# Sequence variants of a nanobody against an MmcQ/YjbR family protein

The target was an MmcQ/YjbR family DNA-binding protein from Mucilaginibacter.

Target sequence: MHTNTLIYLQYIRDIISAMPGTREGICYGTEGFYVQKKLLARMKEDGETLVIHTKTRETWMDIDPETFFITDHYLNSDYILVTLARVQPEDLKKLLGDAWLARAPKTLLKQYLG

Starting nanobody, numbered sequentially rather than by an antibody scheme: QVQLQESGGGLVQAGGSLRLSCAASGSIFSVDVQGWYRQAPGKEREFVAGITSSGDLLYADSVKGRFTISRDNAKNTVYLQMNSLKPEDTAVYYCAVVNLLPGIGSGVRGKRYVYWGQGTQVTVSS

All structures and effects of substitutions were computed predictions, not measurements.

1. S30D/T52Y caused a large predicted loss of affinity relative to the starting nanobody, the first parent sequence. In the parent, S30 of CDR1 had grazed target K94, and T52 of CDR2 had packed against target L101. The variant could not be placed reliably on the target. Tyrosine may have been too bulky for the threonine site, but the two effects could not be separated.

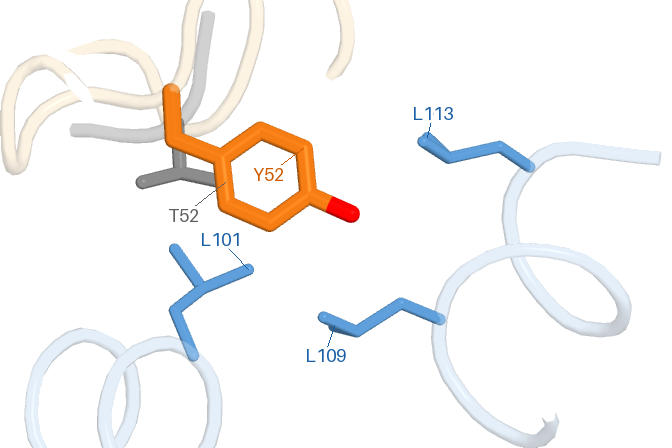
T52Y near target L101, L109 and L113, with the old side chain in gray, the new one in orange and target residues in blue. The close-ups each come from a single predicted structure, whose polar contacts are dashed; the description keeps to bonds found in a majority of the models.

2. With L58A/L101G, predicted affinity fell. Binder L58 in CDR2 had rested against target K106 and L109, whereas alanine only brushed target L109 and L113. In CDR3, binder L101 had packed against target M19 and K93 and made a backbone hydrogen bond to K93; glycine merely grazed target A18. Both substitutions removed nonpolar surface, a plausible cause of the loss.

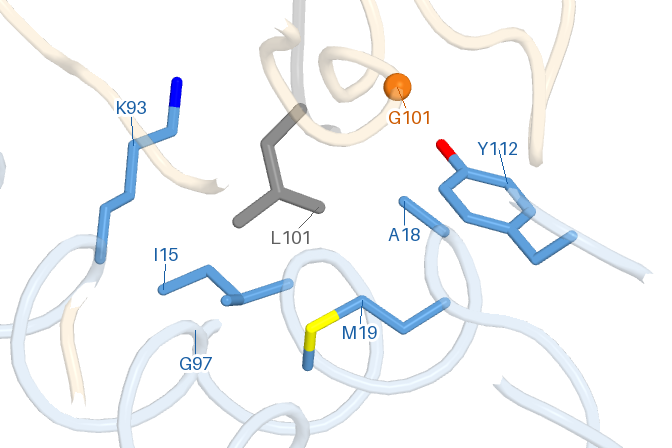
Binder L101G with target I15, A18, M19, K93, G97 and Y112.

3. P102L was predicted to be beneficial and entered the parent sequence. The CDR3 proline had made no lasting contact, but leucine packed against target M19, and binder R109 gained a hydrogen bond to the backbone of target S17. A longer aliphatic side chain suited the nonpolar methionine, and removing the proline ring may also have let the loop adjust.

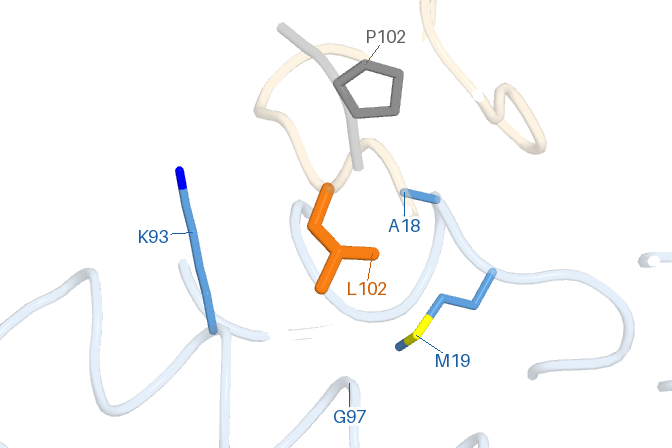
P102L with target A18, M19, K93 and G97, the old binder superimposed on the new pose.

4. Predicted binding was much weaker for the CDR3 variant L100F/L102P/G103V. Phenylalanine retained the contacts of binder L100 with target W100, L101 and Y112, and neither glycine nor valine at 103 engaged the target steadily. The restored proline gave up the packing on target M19 and only skimmed A18 and K93. Given variant 3, this reversal probably accounted for part of the loss.

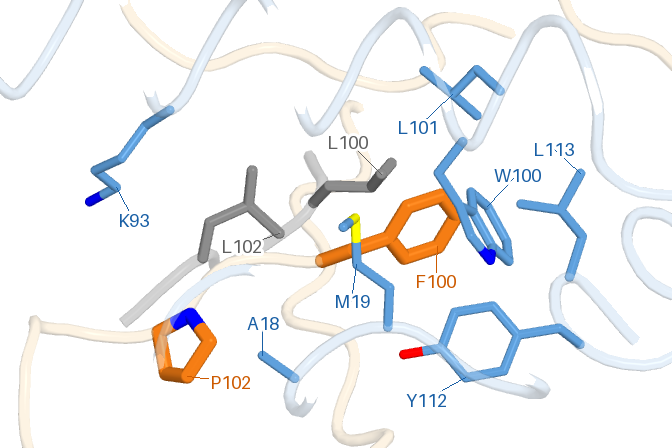
Binder L100F and L102P with target A18, M19, K93, W100, L101, Y112 and L113.

5. V31L/L57Y/L100F was expected to be a weaker binder. In CDR1, V31 had packed against target K94 and G97, while the longer leucine kept only a glancing contact with K94. In CDR2, Y57 made a backbone hydrogen bond to target K106, which leucine had just brushed. Binder F100 added target M19 and G97 to its neighbors. The added contacts did not explain the result; a poorer fit at 31 may have outweighed them.

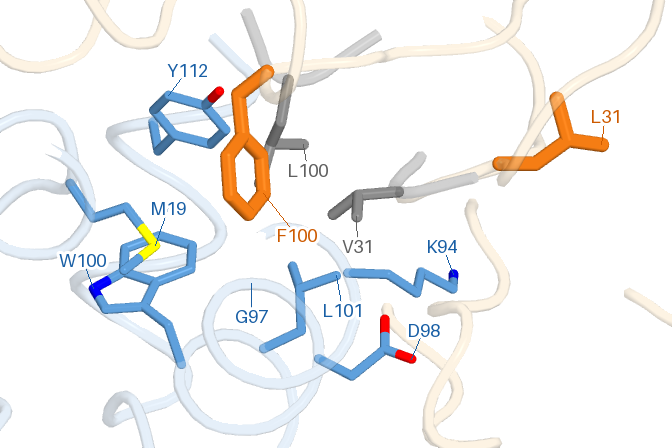
Binder L100F and V31L with target M19, K94, G97, D98, W100, L101 and Y112.

6. L58F/L100R was predicted to be strongly deleterious. Binder F58 packed against target K106 and L109 as leucine had, but R100 left the patch formed by target W100, L101 and Y112, keeping only marginal contact with Y112. Binder T52 and V98 lost their packing, and G110 lost its backbone hydrogen bond to target A18. The cost of bringing a charge into a hydrophobic patch was the likeliest explanation.

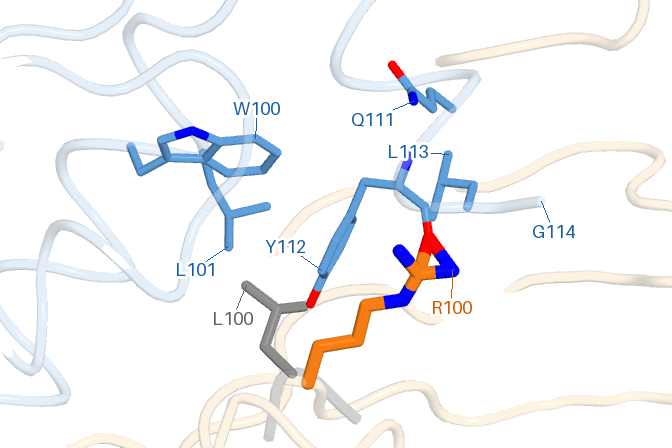
Binder L100R with target W100, L101, Q111, Y112, L113 and G114.

7. D32W was predicted to be neutral and was not retained. Aspartate and tryptophan alike made only slight contact with target L101, although binder V31 gained packing on that residue. This CDR1 position apparently lay at the margin of the interface, where a large ring found little to cover.

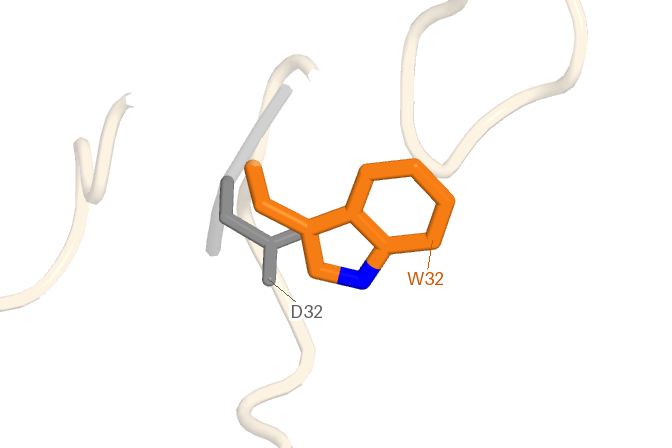
D32W, with no target residue close enough to be drawn.

8. Predicted affinity fell with R112M in CDR3. The arginine had packed against target Y112 and L113 and donated hydrogen bonds to the backbone of both. Methionine preserved the packing but bonded only to Y112, through its own backbone. New contacts elsewhere, including binder I104 with target I15, did not compensate. The guanidinium group, well suited to carbonyl oxygens at a helix end, therefore appeared to matter.

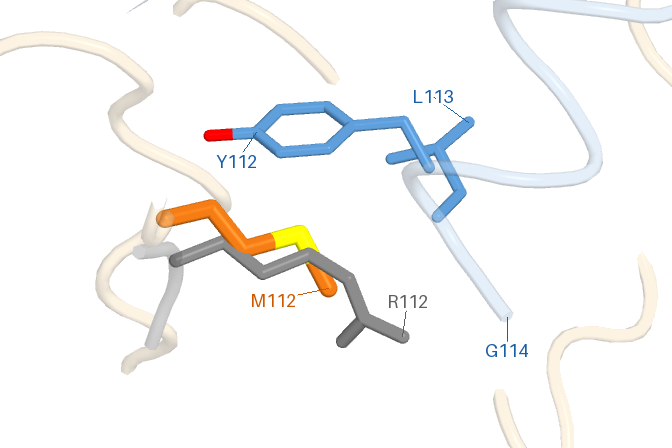
Binder R112M with target Y112, L113 and G114.

9. S30G/L100M/R109I gave a large predicted gain and became the parent sequence. Glycine gave up the packing and backbone hydrogen bond that S30 had made with target K94. Binder M100 lay against target M19, W100 and Y112, where leucine had contacted W100, L101 and Y112. Binder I109 packed on target P20, replacing the arginine's hydrogen bond to S17. Flexible methionine and branched isoleucine plausibly suited this nonpolar surface, but no substitution could be credited individually.

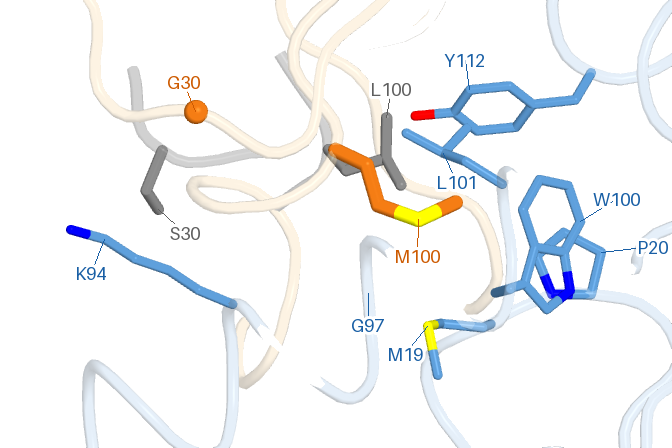
Binder L100M and S30G with target M19, P20, K94, G97, W100, L101 and Y112.

10. For D32N/K111D, predicted affinity dropped sharply. Binder N32 gained a hydrogen bond to target D98, while D111 in CDR3 lost the lysine's faint contact with target Y112. CDR1 contacts also shifted: V31 stopped packing on target K94 and G97, and V33 moved from target L113 to L101. The charge reversal at 111 may have disturbed the loops indirectly, though it was not tested alone.

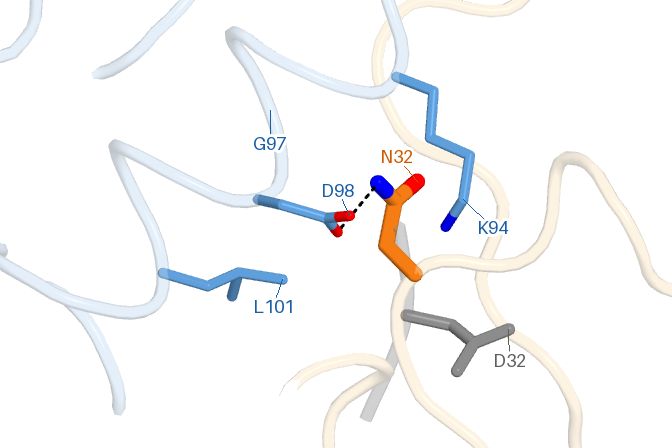
D32N with target K94, G97, D98 and L101.

11. V33F/L58A was expected to be a far weaker binder. In the parent, V33 of CDR1 had packed against target L113 and binder L58 against target L109, but the variant had no dependable binding pose. Crowding at 33, lost packing at 58, or both could have been responsible.

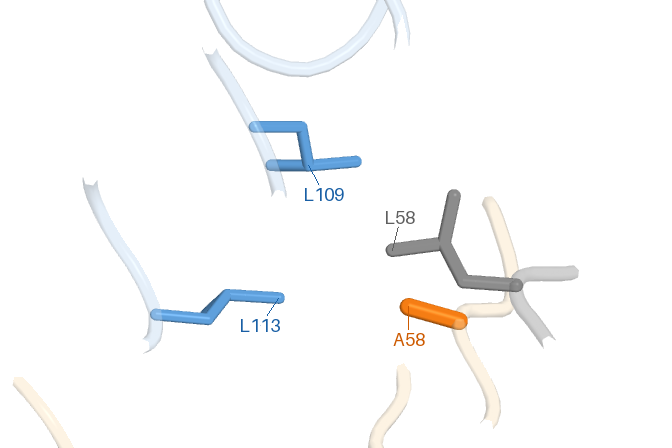
L58A with target L109 and L113.

12. The single CDR3 substitution V98M produced a large predicted loss. Valine had packed against target Y112 and L113; methionine kept only L113. Binder V31 lost its packing on target K94 and G97, and binder D32 formed a salt bridge with K94 but approached the like-charged target D98. These distant changes suggested that the longer side chain altered how the nanobody sat.

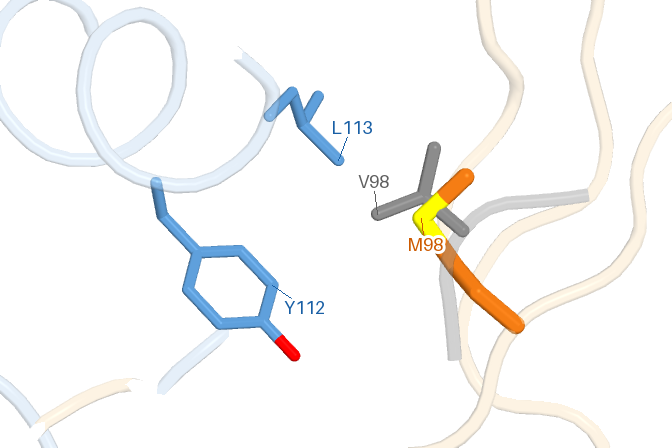
Binder V98M with target Y112 and L113.

13. Predicted affinity rose with V31P/D32N, and both were carried forward. Proline kept the valine's packing on target K94 and G97 but not L101, and N32, like aspartate, only grazed target L101. Binder M100 now also reached target G97 and L101, and binder L102 reached I15. Proline may have steadied CDR1 and let CDR3 settle more closely. Since D32N also occurred in variant 10, its own contribution remained uncertain.

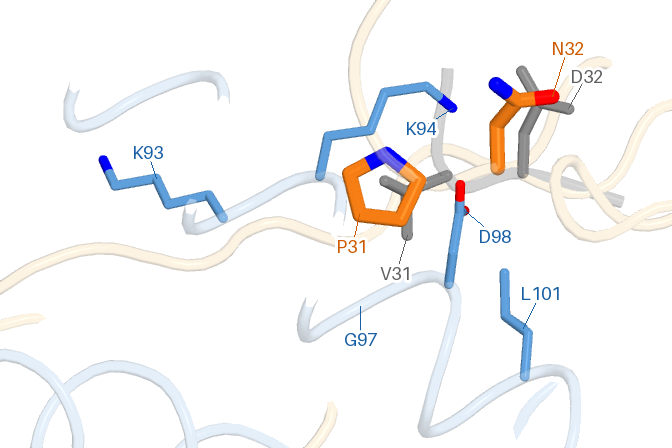
V31P and D32N with target K93, K94, G97, D98 and L101.

14. F29L/S53D left predicted binding essentially unchanged, and the parent was kept. Leucine lost the packing of CDR1 residue F29 on target E90 and K94. In CDR2, S53 had hydrogen-bonded to target D98; aspartate instead formed a salt bridge with target K94 while lying close to the negative charge of D98. Neighboring contacts also rearranged, and gains and losses may have cancelled.

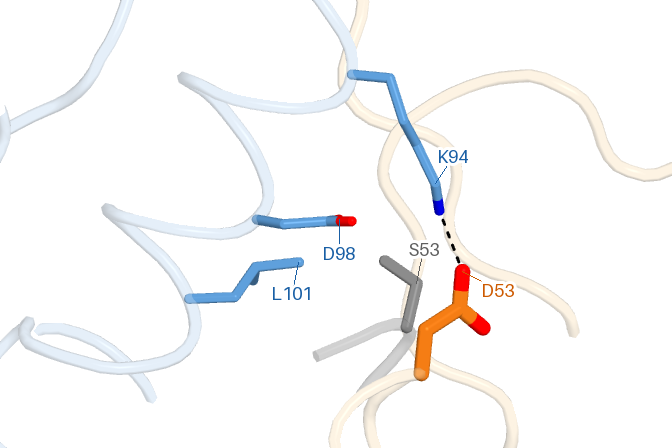
S53D with target K94, D98 and L101.

15. F29Y/G110A was predicted to be deleterious. Tyrosine lost the packing on target E90 but kept K94 and gained hydrogen bonds to D91 and K94. In CDR3, A110 preserved the glycine's backbone hydrogen bond to target A18 and added packing there. However, binder M100 lost target G97 and L101, and binder L102 lost I15. These contacts had appeared in variant 13, and their loss may have outweighed the additions.

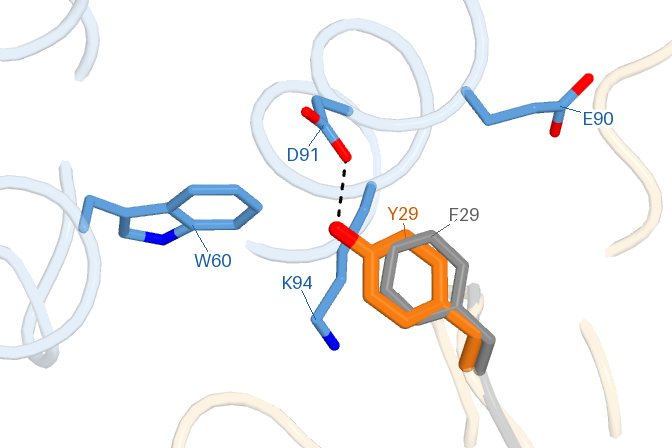
F29Y with target W60, E90, D91 and K94.

16. D56E in CDR2 was predicted to be neutral and was not adopted. Aspartate had formed a salt bridge with target K55, whereas the longer glutamate packed against target A102. Either the exchange was even or the salt bridge contributed little.

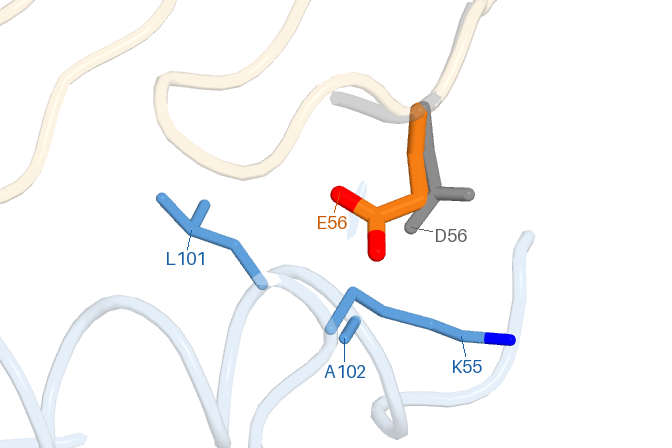
D56E with target K55, L101 and A102.

The best design was variant 13, which carried S30G/V31P/D32N/L100M/P102L/R109I. Its interface was confidently modelled, and its predicted binding was much stronger than that of the starting nanobody.

Final sequence: QVQLQESGGGLVQAGGSLRLSCAASGSIFGPNVQGWYRQAPGKEREFVAGITSSGDLLYADSVKGRFTISRDNAKNTVYLQMNSLKPEDTAVYYCAVVNMLLGIGSGVIGKRYVYWGQGTQVTVSS

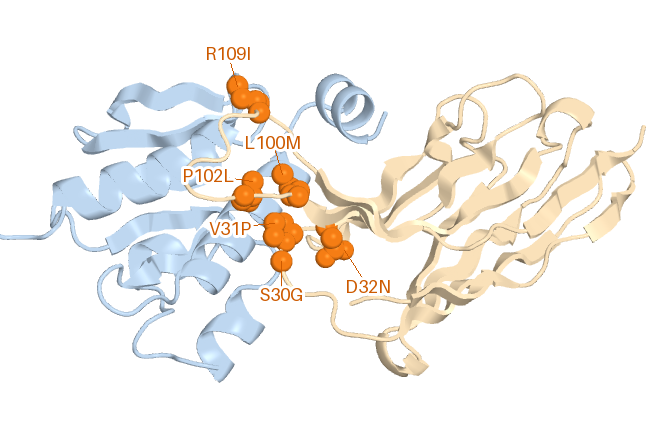
The final complex, with the target in pale blue, the binder in pale orange and side chains that differ from the start as orange spheres.

The predictions favored aliphatic CDR3 side chains over the target's hydrophobic surface: binder M100 against target M19, G97, W100, L101 and Y112, binder L102 against I15, M19 and K93, and binder I109 against P20. Target L113 was enclosed by binder V33, Y37, F47 and V98, with a compact valine preferred at 98. Binder P31 and T52 supplied close packing on target K94/G97 and L101, respectively. Among polar contacts, the best supported were the hydrogen bonds from binder R112 to the backbone of target Y112 and L113. The design also kept binder S53 bonded to target D98, G110 to A18 and D61 to K110, though their individual value was not established. Binder positions 32 and 56 appeared tolerant.

The predictions argued against methionine at binder 98 or 112 and proline at 102. Less certainly, because they came with other substitutions, they disfavored arginine or phenylalanine at 100, aromatic rings at 33 or 52, truncation at 58 or 101, and aspartate at 111. Throughout, they favored well-fitted nonpolar packing over extra hydrogen bonds or salt bridges at the edge of the site.